The surface this antibody covers is a patchwork of strands, loops and a short stretch of helix, with many charged side chains and a few aromatic rings. It belongs to human mitochondrial CDGSH iron-sulfur domain-containing protein 3.

Target sequence: ARDLNPRRDISSWLAQWFPRTPARSVVALKTPIKVELVAGKTYRWCVCGRSKKQPFCDGSHFFQRTGLSPLKFKAQETRMVALCTCKATQRPPYCDGTHRSERVQKAEVGSPL

Starting antibody Fv: VH: QVQLQQSGPRLVRPSQTLSLTCAISGDSVSNSPSSWSWIRQSPSRGLEWLGRTDYRNYWRNEYAVSVKSRITVNPDTSRNQFTLQLNSVTPEDTALYYCARIDYGNDKAGFDYWGQGTLVTVSS VL: QSALTQPASVSGSPGQSITISCTGTSSDIGSGDLVTWYQQHPDKAPKVLLYYVNERASGVSSRFSGSKSGNTASLTISGLQAEDQADYHCSSGPNRNTWVFGGGTKLTVL

Predicted starting complex, target first:
């Protein structure tokens, strides 16, 4: 075949554009953020913990190549809710109280647990 | 104002399936900040959490290890209720059964609304 | 998951303060501040008194307070009143989406 296996070059080139493994989430804050959700509106909860617009995505997962895409969800009612910022909740995107554990409270903001 | 109204039979024979229903008003069973649980109470063991269901993009369930092989908790959005099925019951399953809610939207990890309770006796 | 240990009963006179203990392990009580206290009057469902060790639920008297040290949480009721006679339950959770409860304490007001 004329096309000498560009797979080697393409694989190497493509690897530059895709994360090798997903990074671990980092603790963004140690307390949840209360936000007013609007019924019918779609939100993107930051999974990676690196967004400067917590609790929501600002694109950091993509530009920092974390591999941790935001969690998309649609609000079912208009109300204030507490959204997780420690990124260790067992019920994403909602706070379940995990931020109050000693593991989270002793963690360094910006670091994985 | 949230209310939880329980229904179901009060006498179940050993080896049969215990089935209870919890009807919800003032909230929706599919309201994502809310979580819907079954809890039972007996003099010998006190309160015992059995399992839960909640909706976050899809339905999720979690069950206590002690009953995990026998329990199912099912939501019913059309009737705005959720059910408990506990298979292969024995007299040790005799208890006062409650349904209960947690509202995680309020940053509170406690059961804030409870049903009225249903005393279920498992006896021959 | 282990049950939490509470005294079976506690008594006190009107006006006194009493404390109800709730002892667990480093995996539940000792793992953080996920301790909830419930009050239960006869023939009624439990109602929340305190979230997160010491945060009172709406409408709960300041006579109810909580604390935690190591693997033991405590509920303190000051200025005992007749209506405080009830069962009191502690819980720890969610821990990996599960909850454990204490065995309950019957408070008698003499």
């Amino acid at each position: 075949a004329r096309d000498l296996n560009p797979r080697r070059d393409i694989s190497s080139w493509l690897a530059q554009w895709f994360p090798r493994t997903p990074a671990r989430s980092v603790v963004a804050l140690k307390t949840p953020i209360k936000v007013e959700l609007v019924a019918g509106k779609t939100y993107r909860w930051c999974v990676c913990g690196r967004s400067k617009k917590q609790p929501f995505c600002d694109g950091s997962h993509f530009f920092q190549r974390t591999g941790l895409s935001p969690l998309k969800f649609k609000a079912q009612e208009t109300r204030m809710v507490a959204l997780c910022t420690c990124k260790a909740t067992q019920r994403p995107p909602y706070c379940d109280g995990t931020h109050r554990s000693e593991r989270v409270q002793k963690a360094e903001v910006g670091s994985p647990l | 104002q949230v209310q939880l109204q329980q229904s179901g039979p009060r006498l179940v024979r050993p080896s049969q399936t215990l089935s209870l229903t919890c009807a919800i008003s003032g909230d929706s069973v599919s309201n994502s900040p809310s979580s819907w649980s079954w809890i039972r109470q007996s003099p010998s063991r006190g309160l015992e959490w059995l399992g839960r269901t909640d909706y976050r993009n899809y339905w999720r369930n979690e069950y206590a290890v002690s009953v995990k092989s026998r329990i199912t908790v099912n939501p019913d959005t059309s009737r705005n209720q959720f059910t408990l099925q506990l298979n292969s019951v024995t007299p040790e399953d005799t208890a006062l059964y409650y349904c209960a809610r947690i509202d995680y939207g309020n940053d509170k990890a406690g059961f804030d609304y409870w049903g009225q309770g249903t005393l279920v006796t498992v006896s021959s | 998951q282990s049950a939490l240990t509470q005294p079976a009963s506690v008594s006190g006179s009107p006006g006194q303060s009493i404390t109800i203990s709730c002892t667990g392990t480093s995996s539940d009580i000792g793992s953080g501040d996920l301790v909830t206290w419930y009050q239960q009057h006869p023939d009624k469902a439990p109602k929340v008194l305190l979230y997160y060790v010491n945060e009172r639920a709406s409408g709960v008297s300041s006579r109810f307070s909580g604390s935690k040290s190591g693997n033991t949480a405590s509920l303190t009721i000051s200025g005992l009143q007749a209506e405080d006679q009830a069962d009191y339950h502690c819980s720890s959770g969610p821990n990996r989406n599960t909850w454990v409860f204490g065995g309950g304490t019957k408070l008698t007001v003499l």

Binder residues carry the label HC (heavy chain) or LC (light chain), and unlabelled residues are the target's. Numbering runs sequentially along each chain. The structures here are computed rather than measured, so read every effect on binding as a prediction. Each candidate is made from the best design so far, called the parent.

We begin with four mutations: HC R to S at position 56, HC Y to M at position 104, HC G to R at position 105 and LC D to W at position 33. With these in place, predicted binding is far weaker than for the parent. In the parent, HC R56 lies against R91 and Y94, and HC Y104 against R91 and D96, while HC G105 and LC D33 form backbone hydrogen bonds with A82 and R100, respectively. The candidate has no reliable bound structure, the blame cannot be divided among the four, and all are dropped.

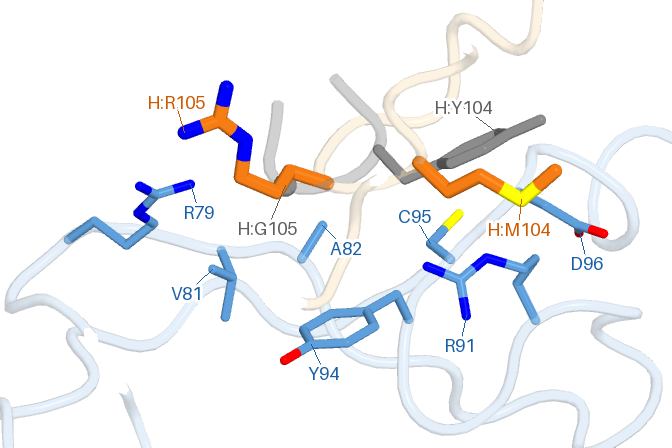
HC Y to M at position 104 and G to R at position 105 near A82, R91 and D96, with old side chains gray, new ones orange and target residues blue. Each close-up shows one of several predicted models, with close polar atoms joined by dashes; the text follows the consensus of the predictions, so the two can differ.

Relative to the parent, LC L to T at position 34 makes the modelled interaction far weaker. The leucine rests on G97, where the lack of a side chain allows a close approach to the target's backbone. That small contact does not explain so large a loss, and the threonine cannot be placed with confidence. The parent stays.

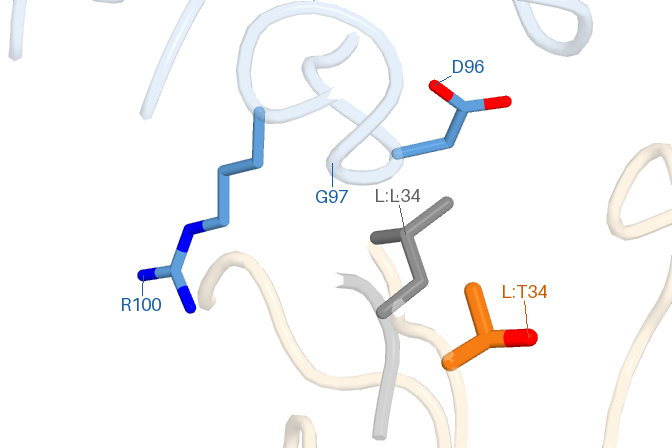
LC L to T at position 34, beside target D96, G97 and R100.

For HC N to Q at position 31 with HC S to H at position 32, expected binding is much lower. HC N31 hydrogen-bonds to E77, while HC S32 bonds to Q76 and touches Y94. Both replacements are larger and may disturb this close fit, though their arrangement is uncertain. Neither is kept.

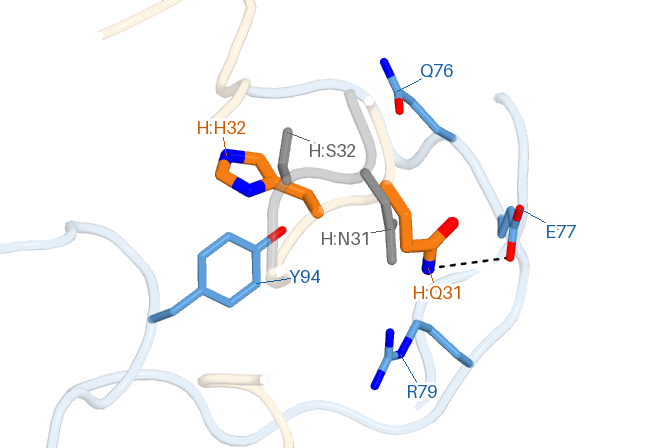
HC N to Q at position 31 and S to H at position 32, with target Q76, E77 and Y94.

The model estimates that HC P to Y at position 33 diminishes binding. Proline sits against the ring of Y94 and also restricts the backbone of its own loop, CDR-H1. Tyrosine may sacrifice both the fit and the stiffness, but there is no dependable structure to check. The proline remains.

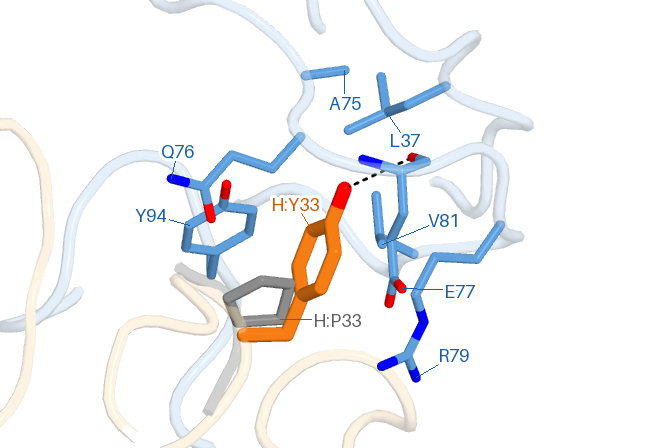
HC P to Y at position 33, among target Q76, R79, V81 and Y94.

Introduced together, HC N to Q at position 106 and HC D to W at position 107 are a large setback for predicted binding. HC N106 hydrogen-bonds to R79, and HC D107 grazes P32, A82, C95 and H99. Tryptophan may be too bulky there, or glutamine too long for the bond. The modelled complex is too uncertain to decide, and the pair is discarded.

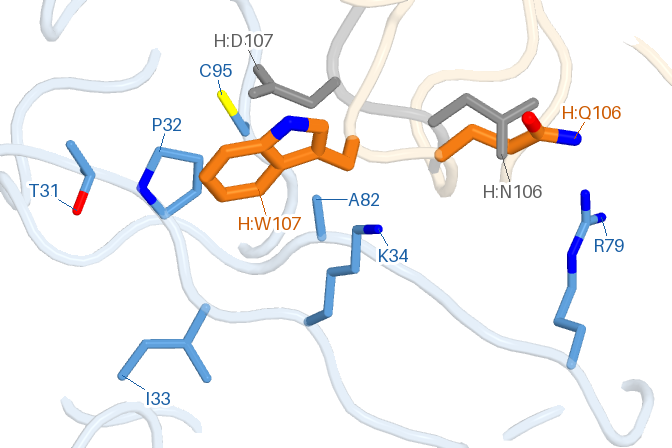
HC N to Q at position 106 and D to W at position 107, near target P32, R79, A82 and C95.

With LC N to S at position 54 and LC N to G at position 97 in place, computed binding is weaker, so the parent stands. LC N54 has no lasting contact with the target, whereas LC N97 leans on Q90. Lacking a trustworthy view of the new contacts, we cannot account for the loss.

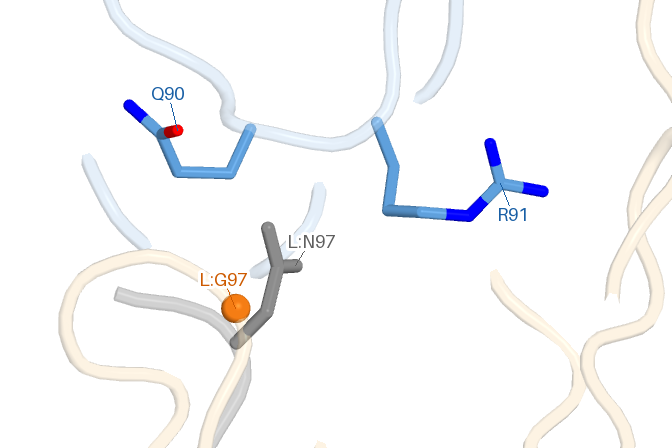
LC N to G at position 97, beside target Q90 and R91.

Relative to the parent, HC S to T at position 30, HC S to A at position 32, HC R to L at position 56 and LC L to S at position 34 together weaken the predicted interaction. Alanine cannot reproduce the side-chain hydrogen bond from HC S32 to Q76, nor leucine the one from HC R56 to the P92 backbone. Serine also offers G97 less surface than LC L34 does. These are only possible causes, since the binder's placement is unresolved. Nothing carries forward.

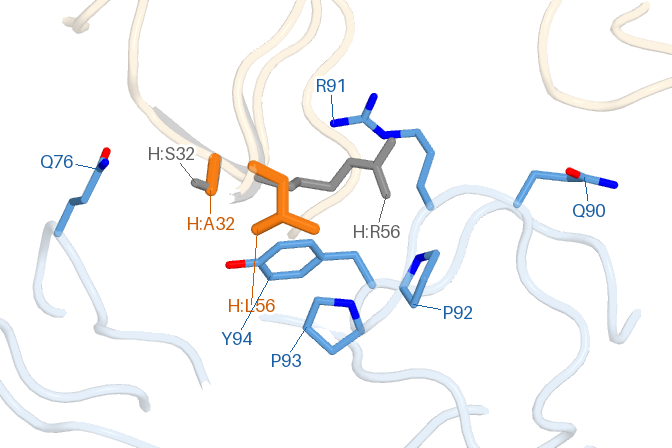
HC S to A at position 32 and R to L at position 56, with target Q76, R91, P92 and Y94.

For HC N to S at position 31 with HC N to Q at position 57, modelled binding is lower. The asparagines hydrogen-bond to E77 and the K72 backbone, respectively. Such bonds are sensitive to distance, so a shorter or longer side chain might miss its partner, although no reliable structure shows this. Both asparagines stay.

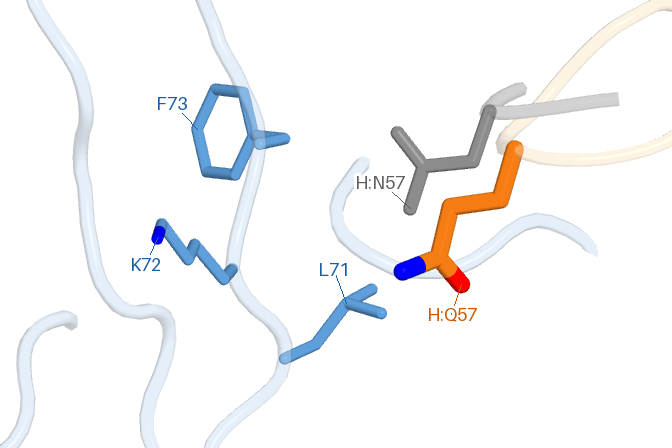
HC N to Q at position 57, next to target L71, K72 and F73.

The model estimates that HC S to T at position 30 with LC N to G at position 97 leaves binding about unchanged. HC T30 keeps the bond to Q76, which uses the binder's backbone, while LC G97 only brushes Q90. Elsewhere, new hydrogen bonds reach Y94 and R91, but HC S32 loses its side-chain bond to Q76 and HC R56 its packing against R91 and Y94. Gains and losses plausibly cancel, and the parent is retained.

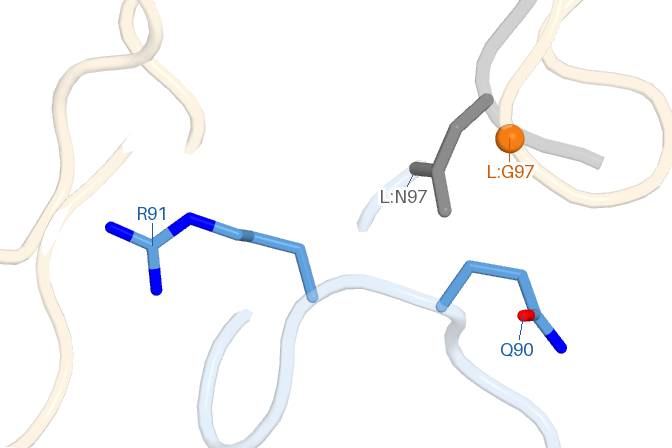
LC N to G at position 97, with target Q90 and R91.

Introduced together, HC N to H at position 31, HC N to D at position 57, LC Y to D at position 52 and LC P to N at position 94 are a severe setback for expected binding. The bonds to E77 and K72 are again at stake. In addition, LC Y52 covers G97 and R100 and LC P94 meets D96, ring contacts that small polar side chains may replace poorly. The new arrangement is doubtful, and the set is rejected.

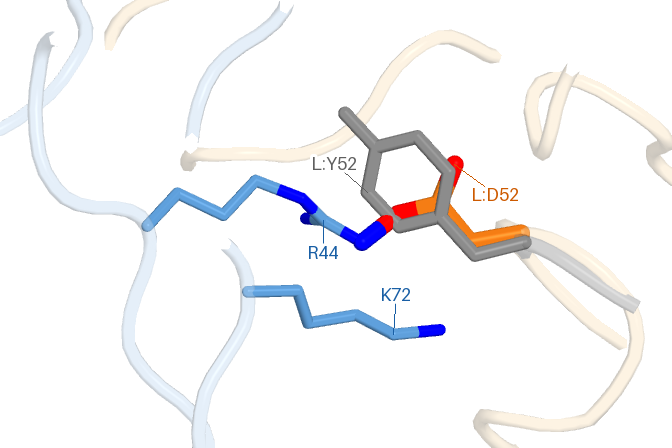
LC Y to D at position 52, with the parent overlaid on the candidate's pose near target R44 and K72.

With HC R to Q at position 52 in place, predicted binding is stronger than for the parent. The arginine holds a positive charge close to another, R91. Glutamine is neutral and makes no persistent target contact, so the likely benefit is relief from repulsion. LC N97 also gains a hydrogen bond to the Q90 backbone. Notice that a mutation can help without forming any contact of its own. This candidate becomes the parent.

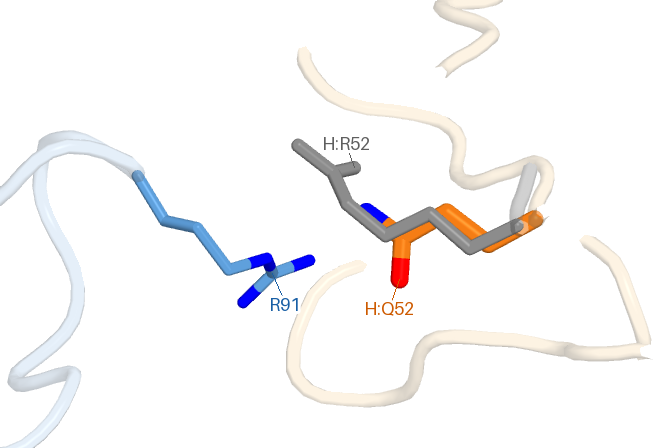
HC R to Q at position 52, with target R91.

Relative to this parent, HC S to H at position 32 makes the computed interaction weaker. Histidine touches F73, P93 and Y94 and trades serine's side-chain bond to Q76 for one to Y94. Other contacts appear too, but HC R56 loses its hold on P92 and Y94, and LC D33 its backbone bond to R100. The larger ring may shift the binder at a cost its new contacts do not repay. Serine stays.

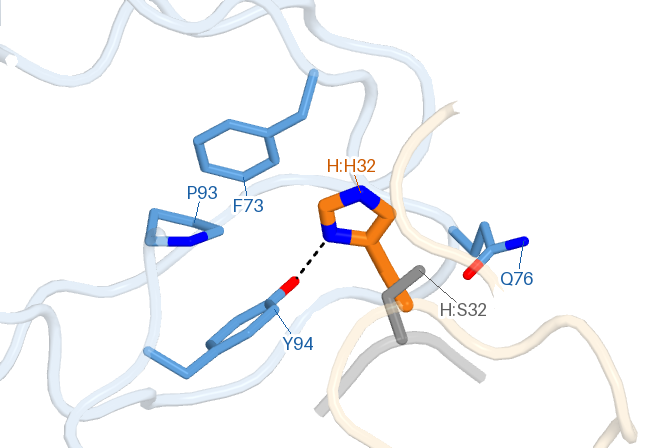
HC S to H at position 32, among target F73, Q76, P93 and Y94.

For LC L to Q at position 34, modelled binding is steady. Glutamine still rests on G97 and adds a hydrogen bond to the D96 backbone, while HC D107 settles against C95. A polar group gives up water to make such a bond, which may offset the gain. The mutation is not adopted.

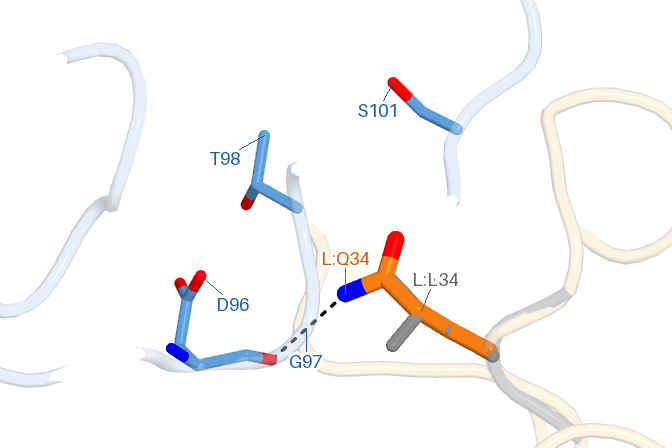
LC L to Q at position 34, beside target D96 and G97.

The model estimates that HC A to I at position 109 with LC N to G at position 97 hardly changes binding. Isoleucine presses against D96, which alanine scarcely reaches. Glycine gives up the Q90 contacts but bonds to R91 through its own backbone. HC Y104 gains contact with Y94 and LC D33 a salt bridge to R100, yet HC D54 loses its salt bridge to R91. The exchange looks roughly even, and the parent stands.

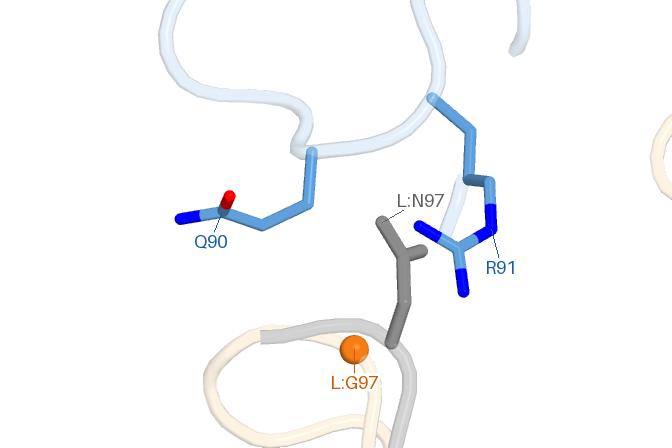
LC N to G at position 97, near target Q90 and R91.

Introduced together, HC S to L at position 30, HC N to W at position 57, HC N to D at position 106 and LC G to W at position 32 are a major setback for predicted binding. The original HC residues hydrogen-bond to Q76, K72 and R79, respectively, and LC G32 skims R100, S101 and E102. Two tryptophans could crowd the interface, but no credible structure emerges to test that idea. All four are dropped.

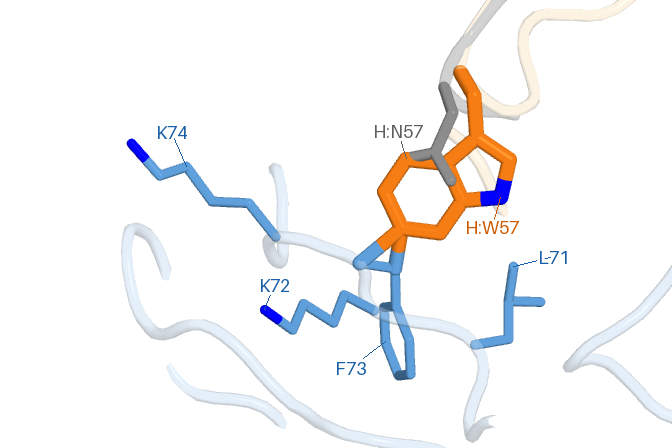
HC N to W at position 57, alongside target L71, K72, F73 and K74.

With HC A to I at position 109, LC G to N at position 32, LC L to T at position 34 and LC N to G at position 97 in place, expected binding is slightly stronger. HC I109 again meets D96, LC T34 keeps the contact with G97, LC N32 just grazes S101, and LC G97 lets go of Q90. LC S31 gains a hydrogen bond to E102, while LC D33 swaps its backbone bond to R100 for packing. No single mutation can take the credit. Recall that the same threonine was very costly alone in the starting design, a difference these contacts do not explain. All four carry forward.

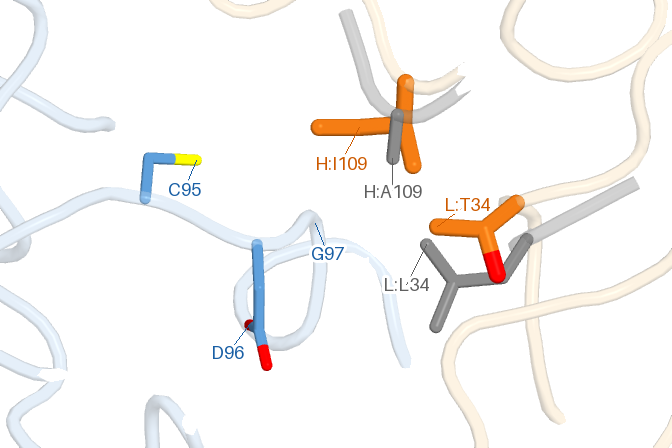
LC L to T at position 34 and HC A to I at position 109, with target C95, D96 and G97.

Relative to that parent, HC S to N at position 34 with HC D to G at position 107 makes the modelled interaction stronger. Neither new residue does much directly: HC N34 brushes R79 and R91, and HC G107 retains only a light touch on A82. However, the backbone of HC N106 now bonds to K34, and LC D33 forms a salt bridge with R100. Glycine may let CDR-H3 settle differently, though its effect cannot be separated from the asparagine's. Both are kept.

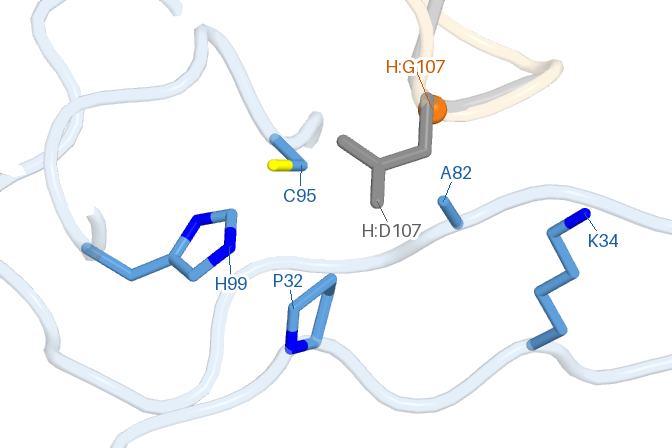
HC D to G at position 107, near target P32, K34, A82, C95 and H99.

This last candidate is the best overall, carrying HC N34, Q52, G107 and I109 with LC N32, T34 and G97. It is predicted to bind far better than the starting design, with moderate confidence in the modelled interface.

Final antibody Fv: VH: QVQLQQSGPRLVRPSQTLSLTCAISGDSVSNSPNSWSWIRQSPSRGLEWLGQTDYRNYWRNEYAVSVKSRITVNPDTSRNQFTLQLNSVTPEDTALYYCARIDYGNGKIGFDYWGQGTLVTVSS VL: QSALTQPASVSGSPGQSITISCTGTSSDIGSNDTVTWYQQHPDKAPKVLLYYVNERASGVSSRFSGSKSGNTASLTISGLQAEDQADYHCSSGPNRGTWVFGGGTKLTVL

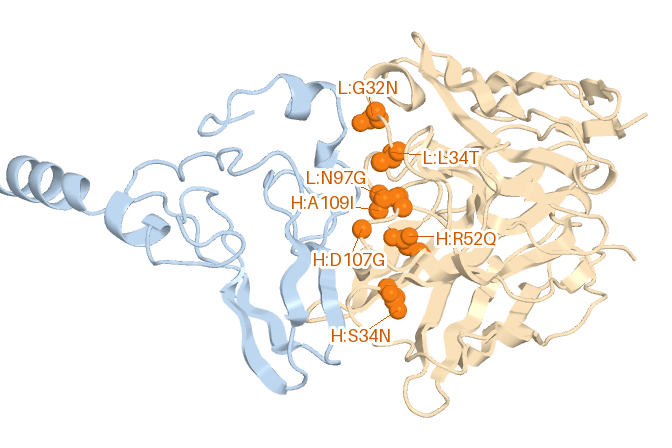
The whole final complex, with the target pale blue, the binder pale orange and side chains that differ from the start as orange spheres.

The predictions favor a binder that answers this target's arginines with acids: HC D54 for R91, HC D103 for R79, and LC D33 and LC E55 for R100. The clearest single lesson is to prefer neutral glutamine to arginine at HC position 52. HC R56 also sits near R91 but seems to earn its place through packing and a hydrogen bond.

Rings supply much of the packing, with HC P33 on Y94, HC Y104 on R91 and D96, LC Y52 on G97 and R100, and LC P94 joining HC I109 on D96. Short polar side chains suit HC positions 31, 32 and 57, facing E77, Q76 and K72, and the best design has glycines at HC positions 105 and 107 near A82. The predictions argue against adding bulk at HC positions 32 and 33 and, less directly, against tryptophan in place of small interface residues. They also favor judging each mutation in its current parent, as LC position 34 shows.